# Reviewing a minibinder for holo-[acyl-carrier-protein] synthase

A helical lysine is the landmark of this site on holo-[acyl-carrier-protein] synthase from Chlamydiota. The starting 88-residue minibinder packs against it, pairs a strand with the target's N-terminal strand, and lays helices on either side. All structures and binding effects here are computed, not measured, and may be mistaken.

Target sequence: MSPILGLGIDIVEIDRIRKGIEEHGFRFTERLFTEEERAYCDAHVDPSPHYAGRFAAKEAIVKALGVGFGKEVSWQDIKILNDEKGKPHVYFSPAFLARLAAPSFLISISHEKNYVVATALWIDQEK

Starting binder: DDLDDLEKNRITIKVEVKVKDDDDDAGDNLKKIMKEVDKAAKKAIKELKKGKNPSVSLKPKANLSEDDVKLLQKALKDINAMLLAGLQ

In silico complex, binder last:
Amino acid sequence: MSPILGLGIDIVEIDRIRKGIEEHGFRFTERLFTEEERAYCDAHVDPSPHYAGRFAAKEAIVKALGVGFGKEVSWQDIKILNDEKGKPHVYFSPAFLARLAAPSFLISISHEKNYVVATALWIDQEK
Amino acid sequence: DDLDDLEKNRITIKVEVKVKDDDDDAGDNLKKIMKEVDKAAKKAIKELKKGKNPSVSLKPKANLSEDDVKLLQKALKDINAMLLAGLQ
Repeated sequence: MSPILGLGIDIVEIDRIRKGIEEHGFRFTERLFTEEERAYCDAHVDPSPHYAGRFAAKEAIVKALGVGFGKEVSWQDIKILNDEKGKPHVYFSPAFLARLAAPSFLISISHEKNYVVATALWIDQEK
Repeated sequence: DDLDDLEKNRITIKVEVKVKDDDDDAGDNLKKIMKEVDKAAKKAIKELKKGKNPSVSLKPKANLSEDDVKLLQKALKDINAMLLAGLQ
């Protein structure tokens, strides 16, 4: 039996992320994404949808938690990485886990030409 | 600053889902959660068309079976498809 503790949804226009990358380059991506996330996204012919996916997923996660980015949660505390089958998984920094007793999330990231949608489901799960 | 632009016009659609803890209502809890998610997603699409940057925060206070959690996760893909179709 797993209680559902929260659900977050975020929608991101891909071109806003693309524009941020074009105008600010590494400064923009370094602020919002971990090194592993940047390596994953940059390996694609067009990295922007993949960056937008991680951005939307992180936003959805903090919405499900009921917090915002700032003093309690940073963009670097959340890492979205895909397994071999392309399924995204959520990883949290040790500092974050110390505050939020290992939260368990299920996420979905989908995109089309112009938009990315991410959904995040926060569940209470036994260790 | 492009991060400031991304946060500009950000709104959160907060949804509270009232559910029962009765065993005979377990399937009804999932249906109620999915109904509220669908309603919030449609509202989010409406706000996006107005130039806002919507996010949805939904706090269901319900226990679901592991099978119901799996069904809900599968429905997240359908939610994504519905939202993308609404933006076409």

Each step swaps binder residues in the template, the best design so far, and is judged against it.

## Step 1: Val69→Ile and Asn80→Gln

In the binder's third helix, Val69 only grazes the target, while Asn80 hydrogen-bonds to target Ser108 and packs on Val117. Predicted binding is stronger with both swaps, and this becomes the template. Neither new residue holds a steady contact in this model, so the contacts do not explain the gain, and neither swap can take sole credit.

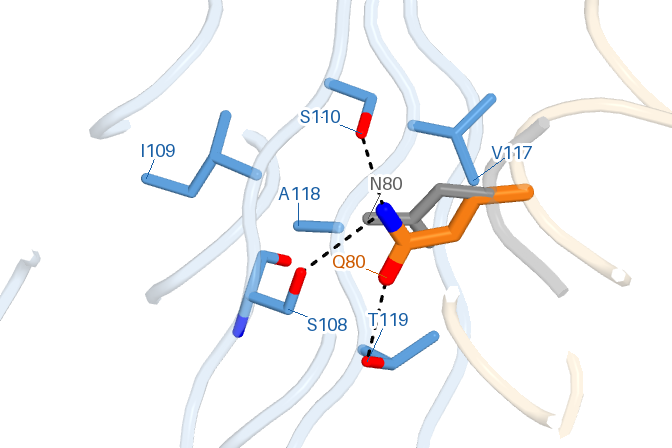
Asn80→Gln near target Ser108, Ser110, Val117 and Thr119, with the old side chain gray, the new one orange and target residues blue. The close-ups each come from a single predicted structure, whose polar contacts are dashed; the description keeps to bonds found in a majority of the models.

## Step 2: Pro60→Ile

Pro60, in the binder's second strand, has no steady target contact in the template. The swap is expected to enhance affinity and is carried forward. Ile60 packs on target Ile4 and Gly6 and forms a backbone hydrogen bond with Leu5. Unlike proline, isoleucine has a backbone NH and favors strands, which probably completes the pairing here.

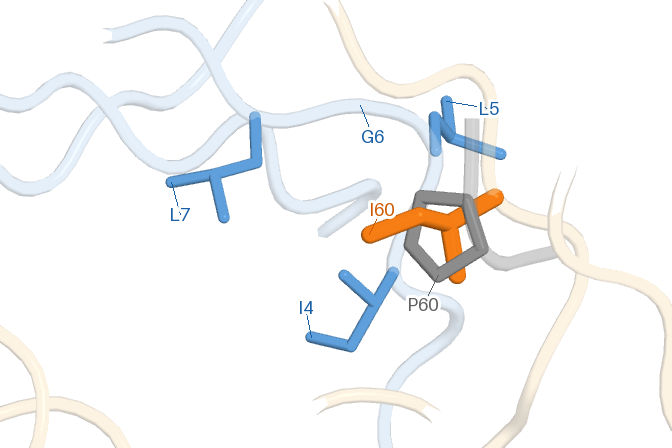
Pro60→Ile beside target Ile4, Leu5, Gly6 and Leu7.

## Step 3: Leu3→Ile and Leu58→Val

Leu3, in the first helix, rests on target Arg31. Leu58, in the second strand, packs on target Leu7 and pairs with its backbone. Predicted binding is about the same, so the template stays. Ile3 additionally reaches target Leu32, and Val58 keeps leucine's contacts, as might be expected of such similar side chains.

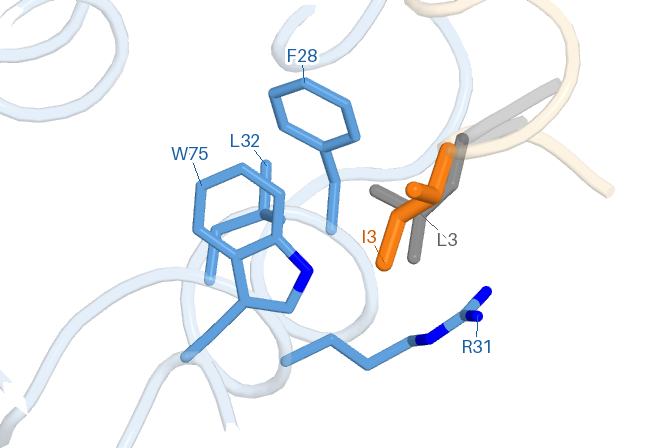
Leu3→Ile with target Phe28, Arg31, Leu32 and Trp75.

## Step 4: Leu87→Asn

Leu87, near the end of the third helix, lies against target Tyr115. The model finds the variant about as likely to bind, and it is not kept. Asn87 touches the same ring, suggesting that this peripheral position need not be hydrophobic.

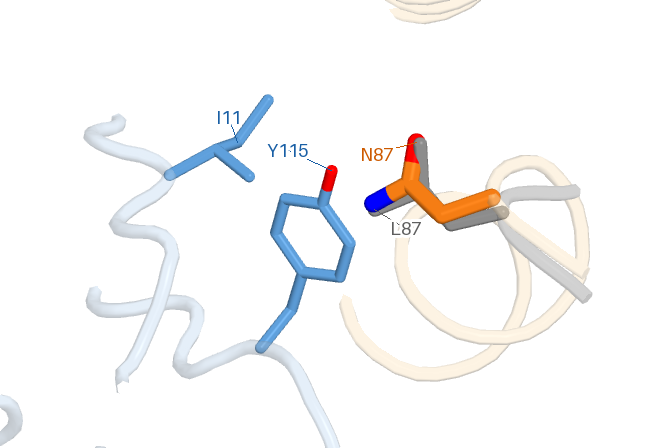
Leu87→Asn near target Ile11 and Tyr115.

## Step 5: Thr12→Trp and Val56→Pro

Thr12, in the first strand, packs on target Lys63, the landmark lysine. Val56, in the second, packs and pairs with target Ile9. Together the swaps are expected to reduce affinity, and both are dropped. The new residues keep those contacts, but binder Ser55 loses target Asp10 and binder Ile69 loses target Ile123. Proline may strain the strand, or tryptophan may crowd it.

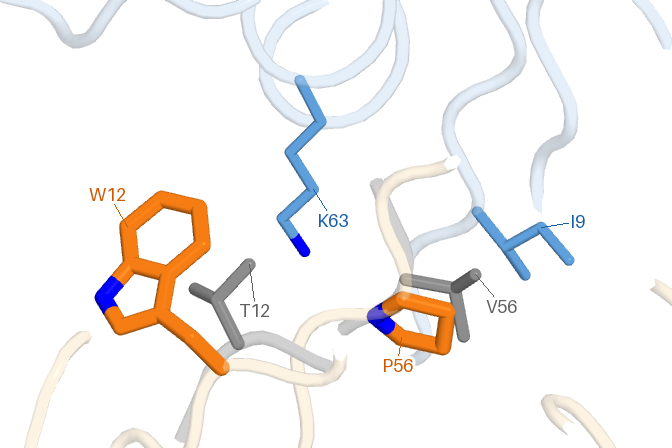
Val56→Pro and Thr12→Trp with target Ile9 and Lys63.

## Step 6: Gln73→Ala

Gln73 extends from the third helix onto target Leu106. Predicted affinity hardly moves, and the template stands. Ala73 scarcely reaches the leucine, but contacts appear elsewhere, including binder Lys77 against target Ser108. These may compensate, or the glutamine may contribute little.

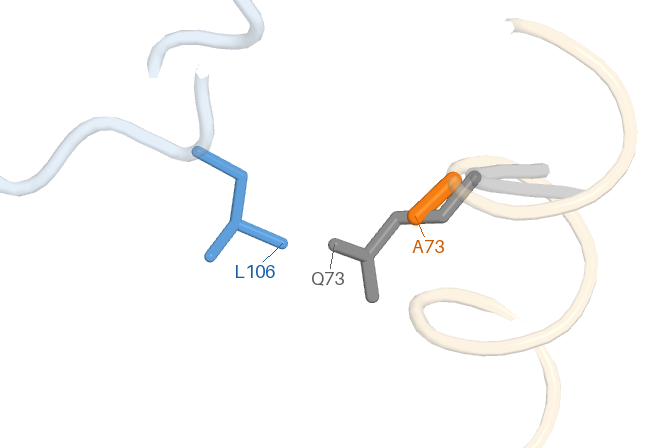
Gln73→Ala beside target Leu106.

## Step 7: Glu7→Lys and Leu58→Val

Glu7, in the first helix, sits near the like-charged target Glu59, and Leu58 lies on target Leu7. The pair leaves predicted binding essentially unchanged and is set aside. Val58 preserves its contacts, while Lys7 finds no steady partner. Removing the apparent repulsion seems to gain little.

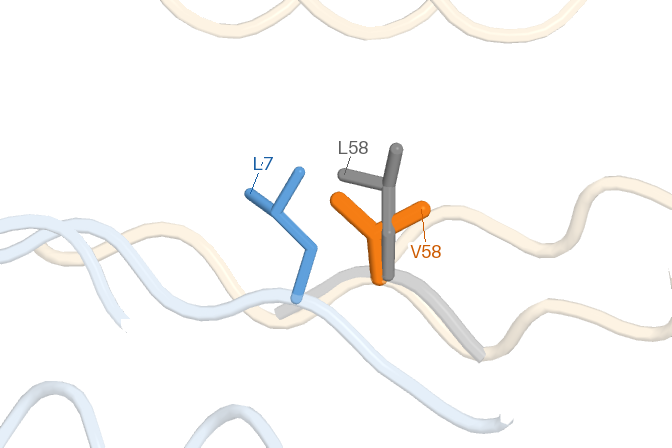
Leu58→Val against target Leu7.

## Step 8: Ile69→Trp and Leu84→Phe

Both positions are in the third helix. In the current template, Ile69 packs on target Ile4 and Ile123, and Leu84 on Ser110, His111, Glu112, Tyr115 and Val117. This variant is less likely to bind, by the model, and is discarded.

Phe84 keeps leucine's partners, while Trp69 trades target Ile4 for Met1 and Leu121. Binder Leu64 loses its backbone bond to target Ser2, and binder Ile60 comes off target Gly6. The added bulk may pry the strands apart, though either ring could be responsible.

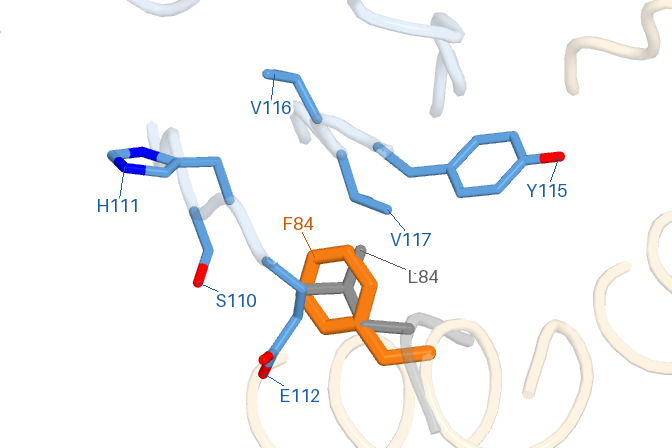
Leu84→Phe among target Ser110, His111, Glu112, Tyr115 and Val117.

## Step 9: Lys61→Trp

Lys61, in the second strand, only brushes target Ile4. No real change in affinity is predicted, so lysine remains. Trp61 makes equally little contact, probably because this position points away from the packed face.

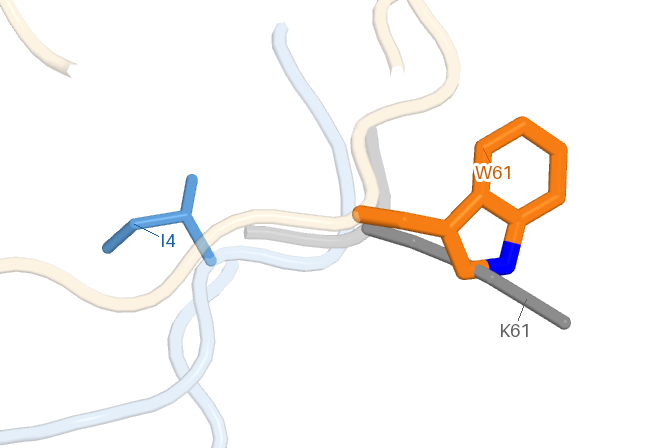
Lys61→Trp near target Ile4.

## Step 10: Leu58→Met

Leu58 meets target Leu7 through both backbone and side chain. With methionine, predicted binding holds level, and the template is unchanged. Met58 retains both interactions, suggesting that the backbone bond and a moderate hydrophobic side chain matter more than exact shape.

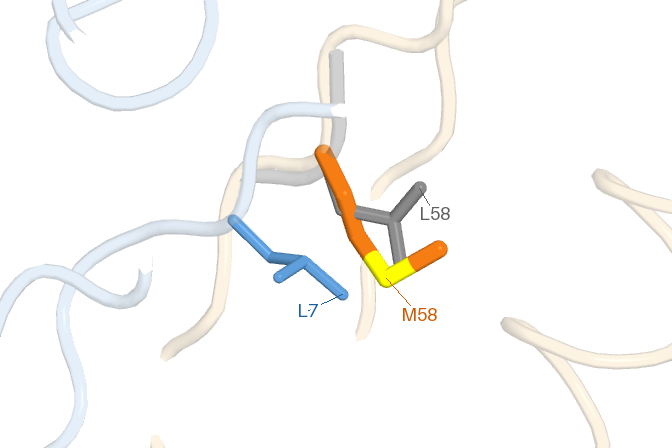
Leu58→Met against target Leu7.

## Step 11: Asn63→Ser and Ile69→Met

Asn63, late in the second strand, skims target Met1, Ser2 and Pro3, while Ile69 packs on target Ile4 and Ile123. The model rates binding as similar, and neither swap is adopted. Ser63 settles against target Met1. Met69 keeps isoleucine's partners, so a flexible nonpolar chain appears to fit.

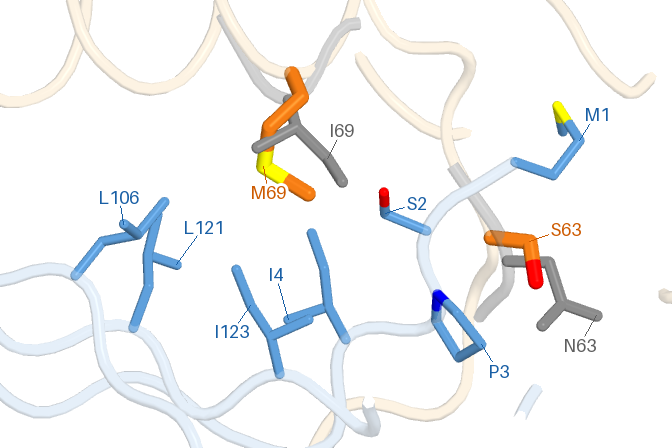
Ile69→Met and Asn63→Ser near target Met1, Ile4 and Ile123.

## Step 12: Glu7→His and Val56→Ile

Glu7 faces target Glu59, and Val56 pairs and packs with target Ile9. Expected affinity stays much as it was, as does the template. His7 hydrogen-bonds to the glutamate and Ile56 keeps valine's contacts, but binder Asp2 loses target Phe28. Again, relieving the like-charge pairing brings no net predicted gain.

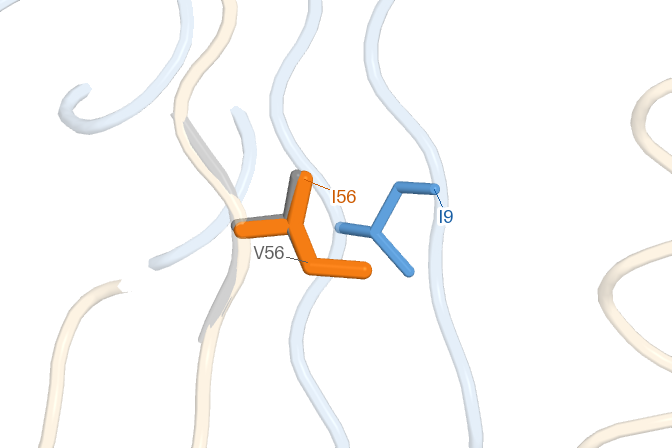
Val56→Ile against target Ile9.

## Step 13: Ser57→Pro

Ser57, within the second strand, packs on target Lys63 and hydrogen-bonds to its backbone. Predicted binding is far weaker, and the swap is rejected. Pro57 has no steady contact, binder Thr12 also leaves the lysine, and binder Asp2 loses its salt bridge to target Arg31. Proline offers neither a hydroxyl nor a backbone NH, and it probably distorts the strand between the pairing residues on either side.

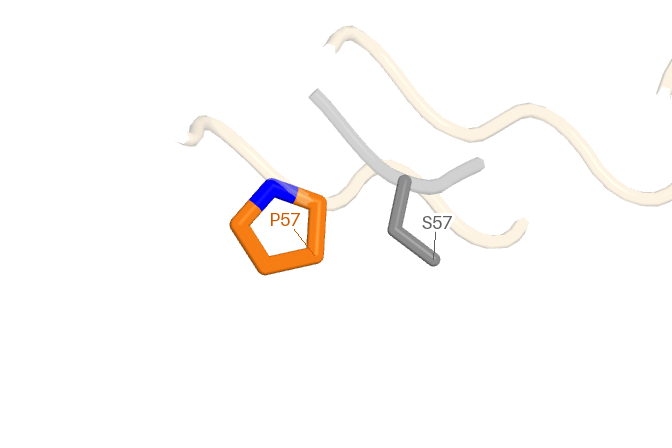
Ser57→Pro, with the old binder laid onto the new pose and no target residue close enough to draw.

## Step 14: Ser65→Thr

Ser65, in the loop before the third helix, makes glancing contact with target Met1. The swap is neutral for predicted affinity and is not retained. Thr65 packs on the methionine, but a chain terminus is often mobile and may offer little to grip.

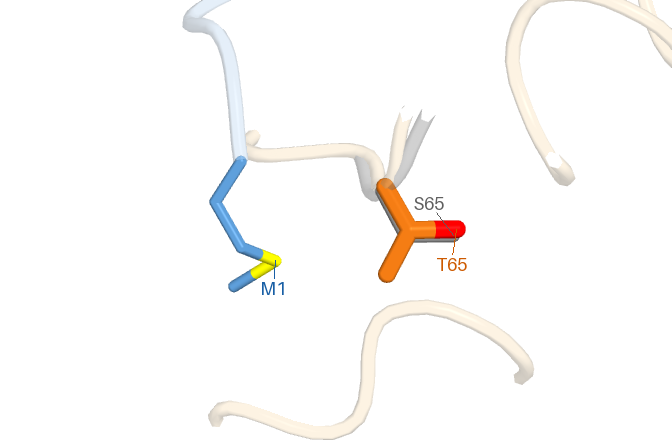
Ser65→Thr beside target Met1.

## Step 15: Arg10→Lys and Leu83→Tyr

Arg10, in the first strand, forms salt bridges with target Asp10 and Glu59, close to Lys63. Leu83, in the third helix, packs on target Ile11 and Val117. The swaps are expected to reduce affinity sharply, and the template stays.

Lys10 has no steady partner, Tyr83 lands on target Ile4, far from leucine's site, and binder Asp1 and Asp2 lose target Arg31. Lysine may fail to span the acids as arginine's broad guanidinium does, or tyrosine may be too large for its patch.

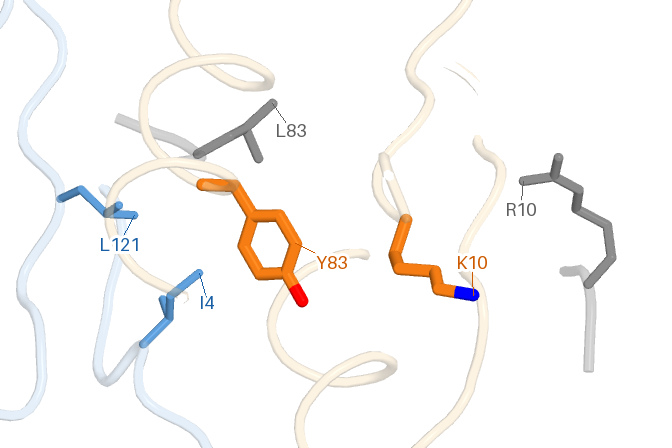
Arg10→Lys and Leu83→Tyr with target Ile4 and Leu121, the old binder laid onto the new pose.

## Step 16: Arg10→Lys and Leu64→Arg

Arg10 bridges target Asp10 and Glu59. Leu64, ending the second strand, pairs with target Ser2 and packs on Ile4. By the model, this variant is much less likely to bind, and it is dropped.

The binder takes a different pose, with Lys10 unpartnered and Arg64 just grazing target Tyr115. Sharing Arg10→Lys with the previous step makes that swap a suspect, but it is never tested alone, and a charge against target Ile4 could also be costly.

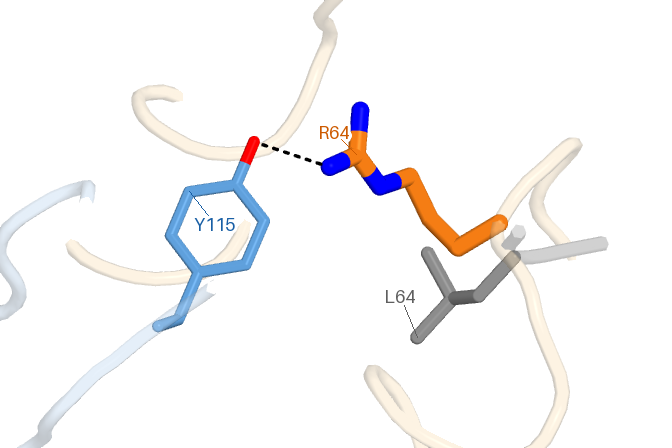
Leu64→Arg near target Tyr115, with the old binder laid onto the new pose.

## Step 17: Leu58→Val and Lys61→Arg

Leu58 packs and pairs with target Leu7, while Lys61 hardly meets target Ile4. Predicted binding is neither stronger nor weaker, so the template holds. Both replacements reproduce the old contacts, consistent with the earlier tolerance at these positions.

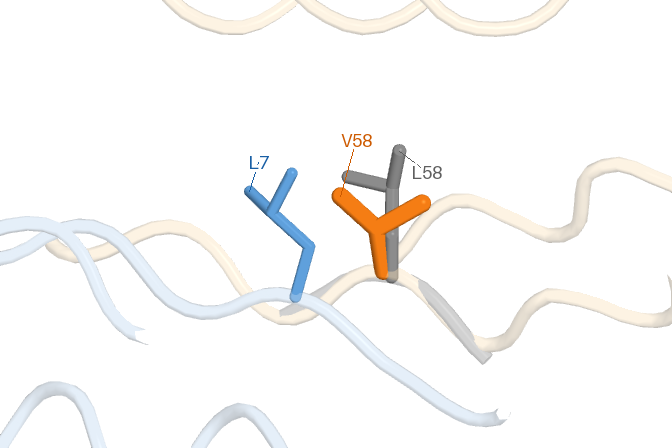
Leu58→Val against target Leu7.

## The resulting design

The best design comes from step 2 and carries Pro60→Ile, Val69→Ile and Asn80→Gln. Its predicted binding is far stronger than the starting binder's, and its interface is modelled with confidence. In this final model, Gln80 hydrogen-bonds to target Ser108, Ser110 and Thr119, a possible reason for the first gain, although those bonds are not steady in step 1.

Final binder: DDLDDLEKNRITIKVEVKVKDDDDDAGDNLKKIMKEVDKAAKKAIKELKKGKNPSVSLKIKANLSEDDIKLLQKALKDIQAMLLAGLQ

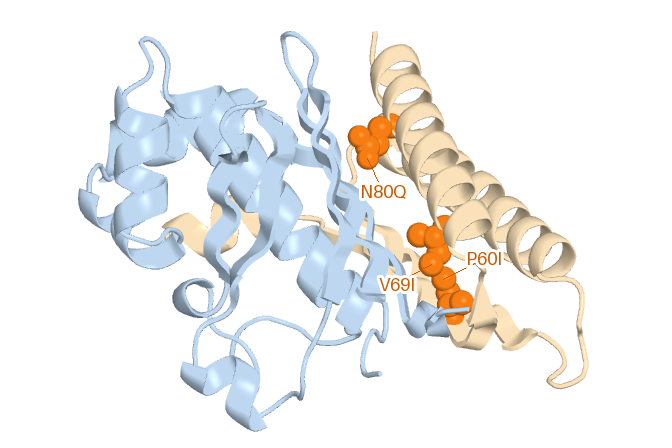
The final complex, with the target pale blue, the binder pale orange and side chains that differ from the start as orange spheres.

## What this target wants

The predictions favor continuous strand pairing, with binder positions 56, 58, 60, 62 and 64 meeting the backbone of target Ile9, Leu7, Leu5, Ile4 and Ser2. Moderate hydrophobic side chains suit 56, 58 and 60, and isoleucine at 60 is the one gain traced to a single swap. Proline is best avoided at 57 and 60, and perhaps at 56.

On the polar side, the models favor keeping binder Ser57 against target Lys63 and binder Arg10 between target Asp10 and Glu59, though the arginine's case rests on paired swaps. Along the third helix, they favor isoleucine or methionine at 69, glutamine at 80 facing the target's hydroxyls, and leucine at 83 and 84. Aromatics at 12, 69, 83 or 84 and arginine at 64 deserve caution, since each appears only in a pair with weaker predicted binding. Binder positions 3, 7, 61, 63, 65, 73 and 87 tolerate the swaps tried, with no predicted gain.